# Shaping a minibinder against an acyl carrier protein

Our target is an acyl carrier protein from Actinomycetes, possibly a single domain of a larger protein. The site we are looking at is a mostly helical surface with an adjoining loop.

Target sequence: MYDTTTNDITTTDDIRTELQDWLCAYLAEELRLPEGSIDPEQPMSAYGLDSVRAITLITEAEELTGCELDPNALWEFPTVVSFAGLLAEHVTAAVTSGPPLAK

Starting minibinder, 91 residues: SPPPVSEAEREELKEIEELRNELTDEFRDILRQRKAIKREAEAEGLSEEEARRLQRAFVLRSYERIKERFRDAMKFAVIRSFVDEFIELLL

Predicted starting complex, target first:
Amino acid sequence: MYDTTTNDITTTDDIRTELQDWLCAYLAEELRLPEGSIDPEQPMSAYGLDSVRAITLITEAEELTGCELDPNALWEFPTVVSFAGLLAEHVTAAVTSGPPLAK
Amino acid sequence: SPPPVSEAEREELKEIEELRNELTDEFRDILRQRKAIKREAEAEGLSEEEARRLQRAFVLRSYERIKERFRDAMKFAVIRSFVDEFIELLL
Repeated sequence: MYDTTTNDITTTDDIRTELQDWLCAYLAEELRLPEGSIDPEQPMSAYGLDSVRAITLITEAEELTGCELDPNALWEFPTVVSFAGLLAEHVTAAVTSGPPLAK
Repeated sequence: SPPPVSEAEREELKEIEELRNELTDEFRDILRQRKAIKREAEAEGLSEEEARRLQRAFVLRSYERIKERFRDAMKFAVIRSFVDEFIELLL
């Protein structure tokens, strides 16, 4: 049996990093920007993400992670860092066999 | 200071927002179906080019369906632009 010393925080950080990389690559391609030009701490709207592309992004993120996302999620989590954090929390909660509690 | 938005203007903005919400639901369903088409084509052993052709045909049919179902909504320029931008993104 493999050692499971990785805690939920470490697992979430690994997933967050993968999701950040995915988001930056996705945005660069969708917005026709150079590779590596997306700053994860800037609002995605600053790069010209419009309403239509935001819908596409949310739908792709749902498909990638298996999560259900609020259509307005990018209002609350407008940066790659914050949105990846949201996604990572959903993914981590799903692995623990239940949706996170809403509070 | 500028005058407040009239009741007629407020109702029109509300109508547009409701139409955008209905279209957003439709767009998300189209995106999921488009992706399912690619998955099914791959499972059937079709080439990537064949899968793209099936997806494009689906998008064009979806555009015609949206134009018919939302015909009255197309009176609004902002709604027409929203639909056209979505469809062009997928083509």

All structures and binding effects here are computed, and none has been checked by experiment.

On the target, V52, I55 and the loop residue P71 offer nonpolar surface, T59 offers a hydroxyl group, and E60, E62 and E63 form an acidic patch. The binder's first helix runs past target I55 and T59 toward those acids, while its third helix lies against the region around target V52. We make one replacement at a time, always in the best design so far.

## 1. Variant T24M

We begin in the binder's first helix, where T24 rests against target I55. Replacing it with methionine is predicted to impair binding. The variant has no reliably modeled pose, so contacts cannot tell us why, and we keep the starting design.

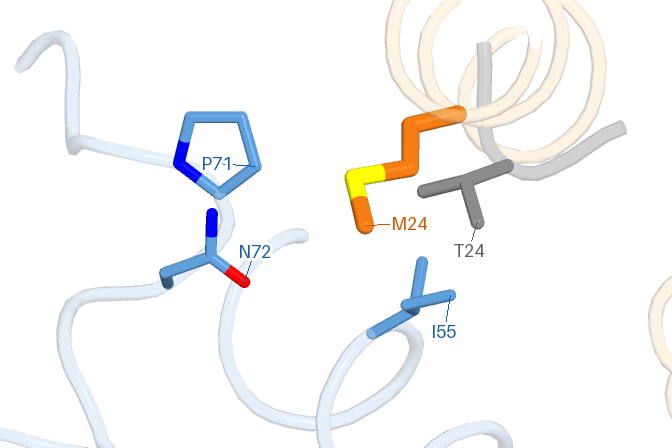
T24M near target I55, P71 and N72, with the old side chain gray, the new one orange and target residues blue. Throughout, dashed lines are the polar contacts of just the one model drawn; the discussion ignores those that don't recur across predictions.

## 2. Variant L31D

Farther along that helix, binder L31 touches target I55 and T59. Putting aspartate here is expected to enhance affinity. D31 gives up I55 but hydrogen-bonds to T59, while binder K35 gains its own hydrogen bond to T59 and packs against target E60. This polar network probably outweighs the lost hydrophobic contact, and we carry L31D forward.

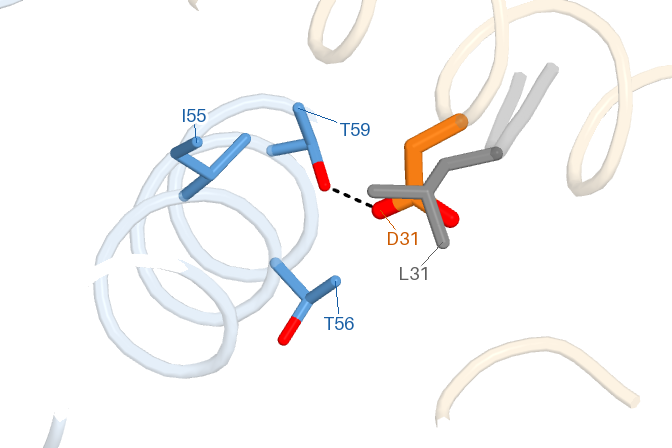
L31D beside target I55, T56 and T59.

## 3. Variant T24M

With D31 in place, we again exchange binder T24, which touches target I55, for methionine. This time the replacement is predicted to improve binding, and we keep it. M24 reaches both I55 and P71 on the target, plausibly compensating for losses elsewhere: binder R28's salt bridge to target E62 and binder L89's contact with target T56. Notice that the same replacement can have opposite outcomes in different backgrounds.

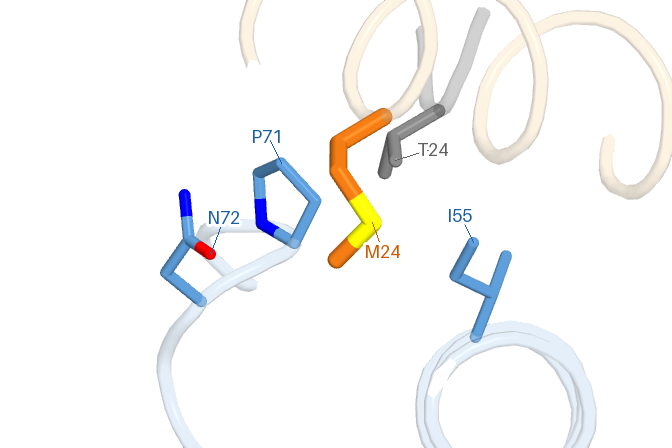
T24M in the D31 background, with target I55, P71 and N72.

## 4. Variant K35R

Binder K35, also in the first helix, hydrogen-bonds to target T59 and forms a salt bridge with E60. Arginine in its place is expected to reduce affinity sharply, so lysine stays. R35 pairs with target E60 and E63 and bonds to the backbone of T56, which looks attractive. However, its hydrogen bond to T59 is missing, as is binder R20's to target S51. Lysine may fit the local geometry better, though the contacts hardly explain so large a penalty.

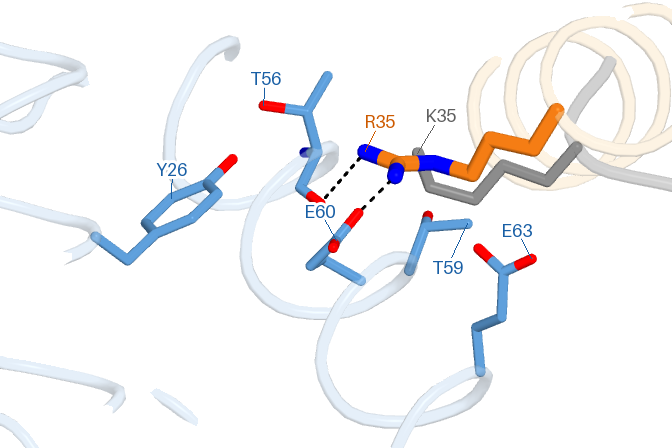
K35R among target T56, T59, E60 and E63.

## 5. Variant R39W

One turn along, tryptophan replaces binder R39, the salt-bridge partner of target E63. The change is predicted to impair binding. W39 still touches and hydrogen-bonds to E63, but a neutral ring is probably a poorer partner for this acid than a positive charge. We retain arginine.

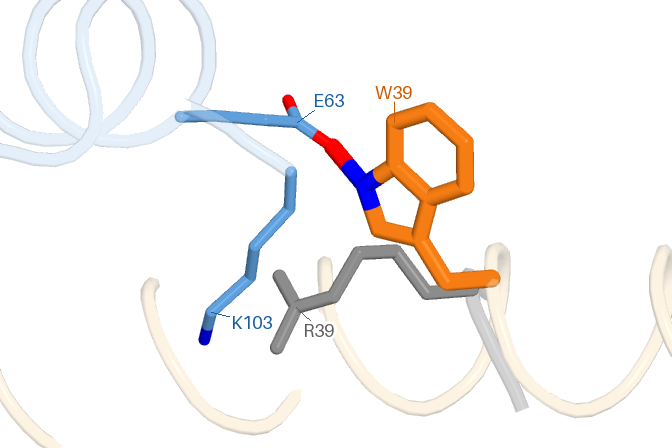
R39W with target E63 and K103.

## 6. Variant E85H

Over in the third helix, binder E85 only grazes target V52. Histidine here is expected to reduce affinity greatly. No dependable pose emerges, and the faint original contact offers no explanation. We keep glutamate, noting that even a peripheral residue can be sensitive to replacement.

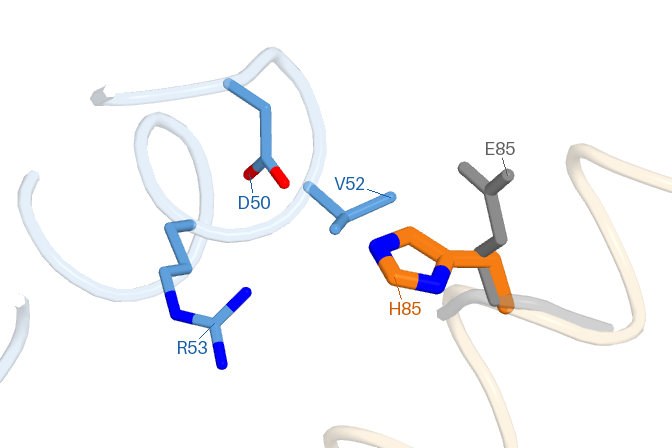
E85H laid onto the earlier design's pose, near target D50, V52 and R53.

## 7. Variant M24S

Back in the first helix, binder M24 spans target I55 and P71. Changing it to serine is predicted to impair binding severely. S24 scarcely reaches I55 and loses P71, although binder L89 regains target T56. A short polar side chain seems unable to cover this nonpolar surface, so methionine remains.

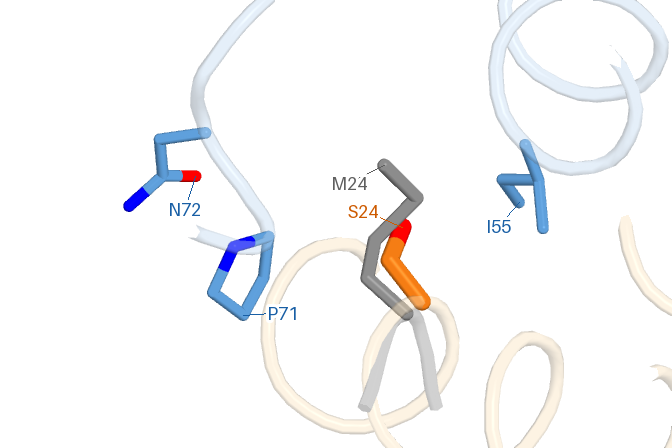
M24S facing target I55, P71 and N72.

## 8. Variant R28V

Binder R28 hydrogen-bonds to the backbone of target L69 and leans on P71. With valine there, affinity is expected to stay about the same. V28 packs against target I55 and P71, binder R32 takes over the bond to L69, and binder F86 picks up I55. These adjustments may balance the loss of arginine. The best design so far keeps R28.

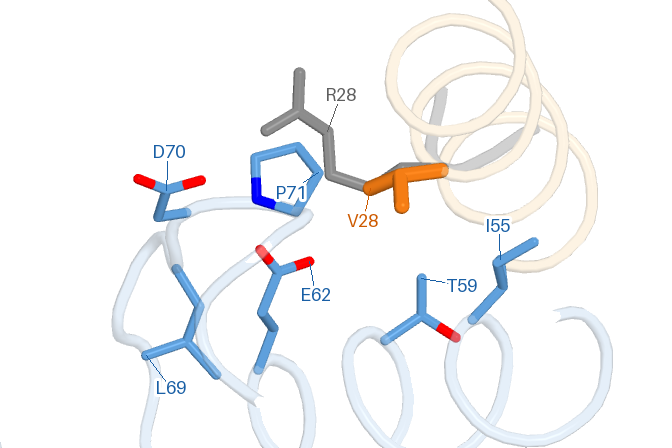
R28V with target I55, E62, L69 and P71.

## 9. Variant D31S

Next, serine replaces binder D31, which touches and hydrogen-bonds to target T59. This is predicted to impair binding substantially, and the variant cannot be placed on the target with confidence. Serine can form hydrogen bonds too, so aspartate's reach or charge may be what matters, though we have no contacts to confirm it. D31 stays.

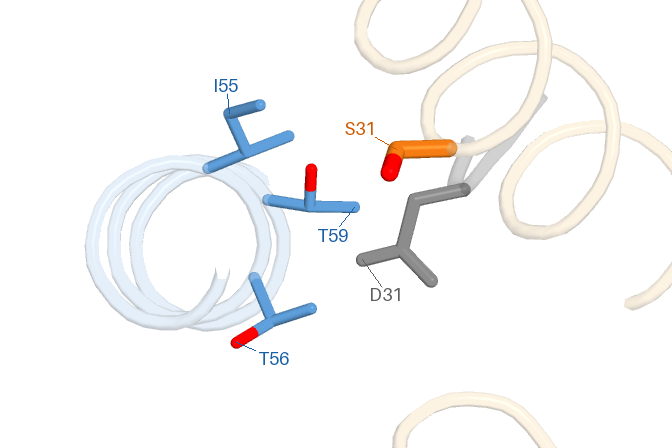
D31S near target I55, T56 and T59.

## 10. Variant D25F

Binder D25, in the first helix, just brushes P71 in the target's loop. Phenylalanine at this position is expected to enhance affinity. F25 settles against P71, and binder N21 gains a hydrogen bond to target N72. Aromatic rings often pack well on proline, which likely accounts for the benefit. D25F joins L31D and T24M in the best design so far.

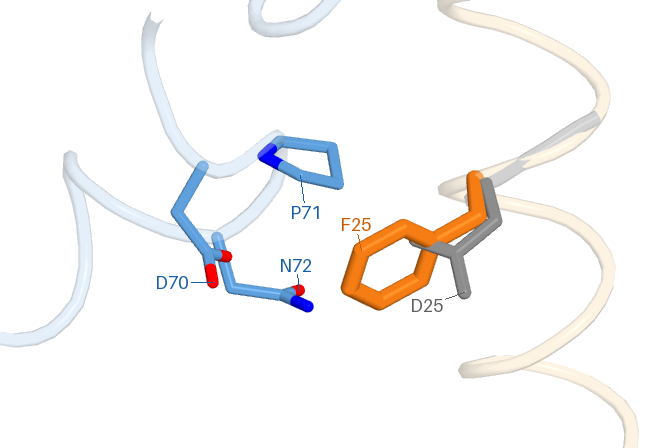
D25F beside target loop residues D70, P71 and N72.

## 11. Variant F25P

We now exchange that binder phenylalanine, resting on target P71, for proline. The replacement is predicted to impair binding markedly. P25 hardly meets P71, binder M24 loses P71 too, and the bond from binder N21 to target N72 disappears. Proline lacks a backbone amide hydrogen and may distort the helix, besides offering less surface. We keep F25.

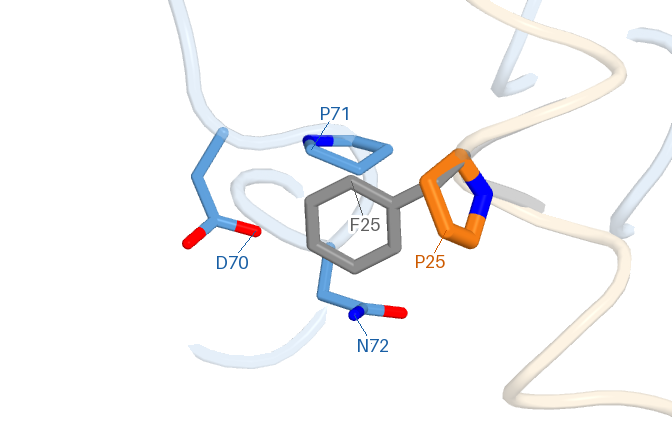
F25P opposite target D70, P71 and N72.

## 12. Variant K35E

Binder K35 now lies against target T59, E60 and E63, hydrogen-bonding to the first and forming a salt bridge with the second. A switch to glutamate is expected to reduce affinity steeply. E35 loses those interactions and puts a negative charge close to E60, making repulsion a likely cause. Lysine is retained.

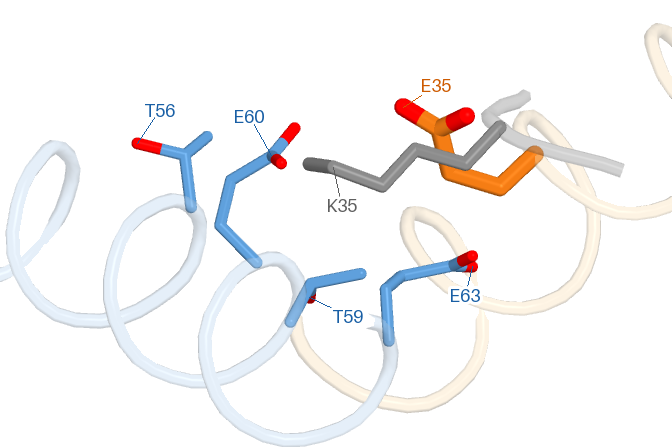
K35E facing target T56, T59, E60 and E63.

## 13. Variant K35G

What if that same lysine, with its contacts to target T59, E60 and E63, becomes glycine? This variant is predicted to impair binding, and we set it aside. G35 makes no lasting contact with the target. The penalty is milder than with glutamate or arginine, suggesting that an ill-suited side chain here costs more than an absent one.

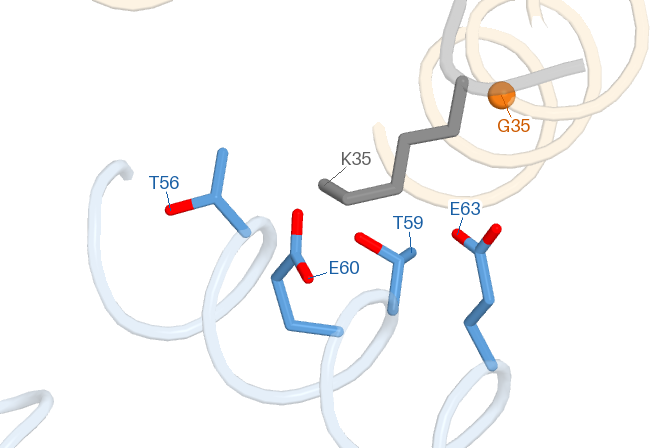
K35G with target T56, T59, E60 and E63.

## 14. Variant D31L

Here binder D31, hydrogen-bonded to target T59, returns to the original leucine. The reversal is expected to reduce affinity considerably. L31 touches target I55 and T59, and binder R28 also gains I55. But binder K35 loses its bond to T59 and its packing against E60, and binder N21 lets go of target N72. Aspartate appears to support polar contacts beyond its own, so it stays.

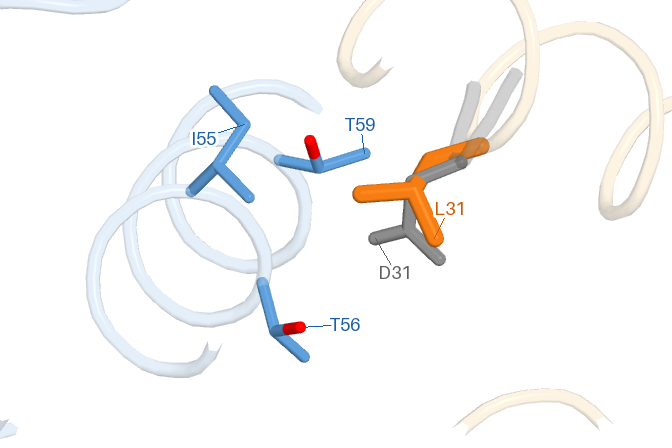
D31L next to target I55, T56 and T59.

## 15. Variant R28K

Lysine now replaces binder R28, which touches target P71 and bonds to the backbone of L69. Predicted binding is essentially unchanged. K28 preserves both interactions, adds packing against target I55 and E62, and forms a salt bridge with E62. Those additions may bring little because other binder residues already engage both partners. We stay with arginine.

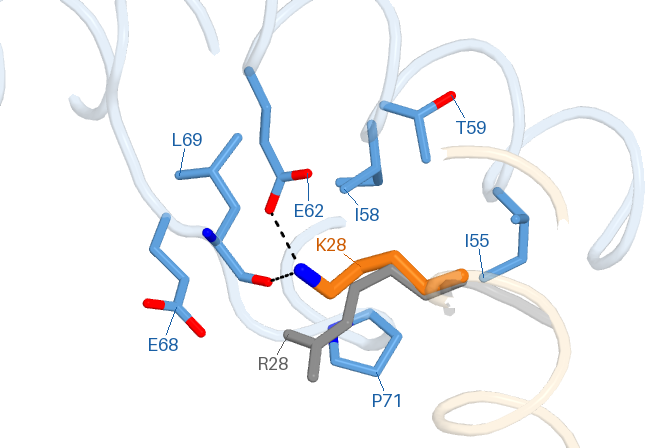
R28K among target I55, E62, L69 and P71.

## 16. Variant R32A

Binder R32, in the first helix, forms a salt bridge with target E62. Replacing it with alanine is predicted to impair binding. A32 only skims target T59, and binder M24 loses contact with target S51. Binder R28 picks up a salt bridge to E62, but apparently does not make up the difference. R32 is kept.

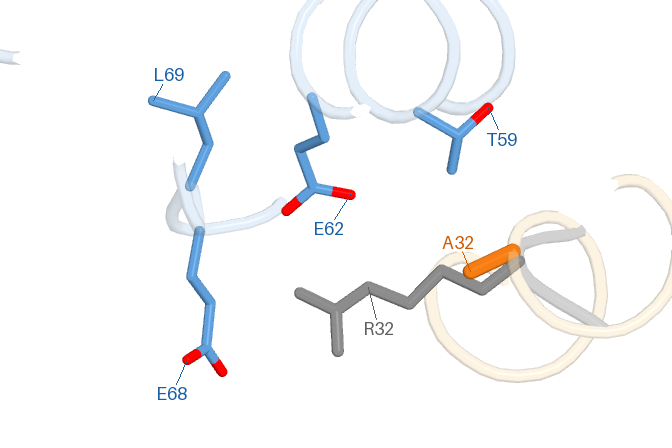
R32A near target T59, E62, E68 and L69.

## What this target wants from a binder

The best design overall combines L31D, T24M and D25F, which together are expected to enhance affinity greatly over the start.

Final sequence: SPPPVSEAEREELKEIEELRNELMFEFRDIDRQRKAIKREAEAEGLSEEEARRLQRAFVLRSYERIKERFRDAMKFAVIRSFVDEFIELLL

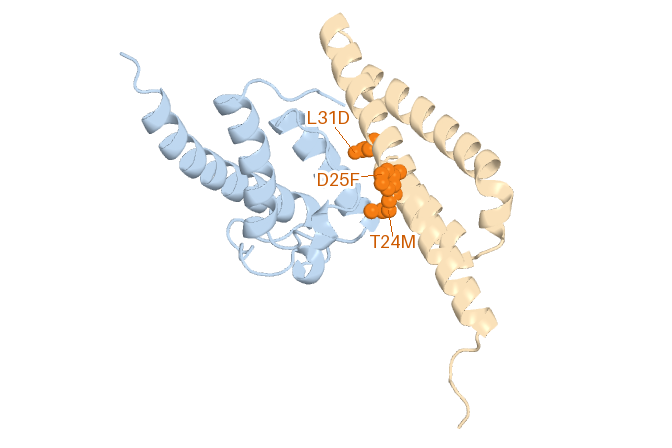
The final complex, with the target pale blue, the binder pale orange and side chains that differ from the start as orange spheres.

Its confidently modeled interface rests largely on the first helix. Near target I55 and P71, the predictions favor substantial nonpolar side chains: phenylalanine at binder position 25 and, once D31 is present, methionine at 24. Opposite target T59, they favor aspartate at 31 alongside lysine at 35. Facing target E62 and E63, they favor arginines at 32 and 39.

Binder position 28 is more permissive, accepting arginine, lysine or valine. Binder F27 covers target I55, N21 bonds to target N72, and the third helix's F82, F86 and L89 gather around target V52, though no variant tests these positions.

The predictions argue against serine at binder position 24, proline at 25, serine or leucine at 31, histidine at 85, and removing the positive charge at 32, 35 or 39. At 35, even arginine is a poor substitute for lysine. What they favor is a side chain that suits both the target surface and its own neighbors, which a longer list of contacts does not guarantee.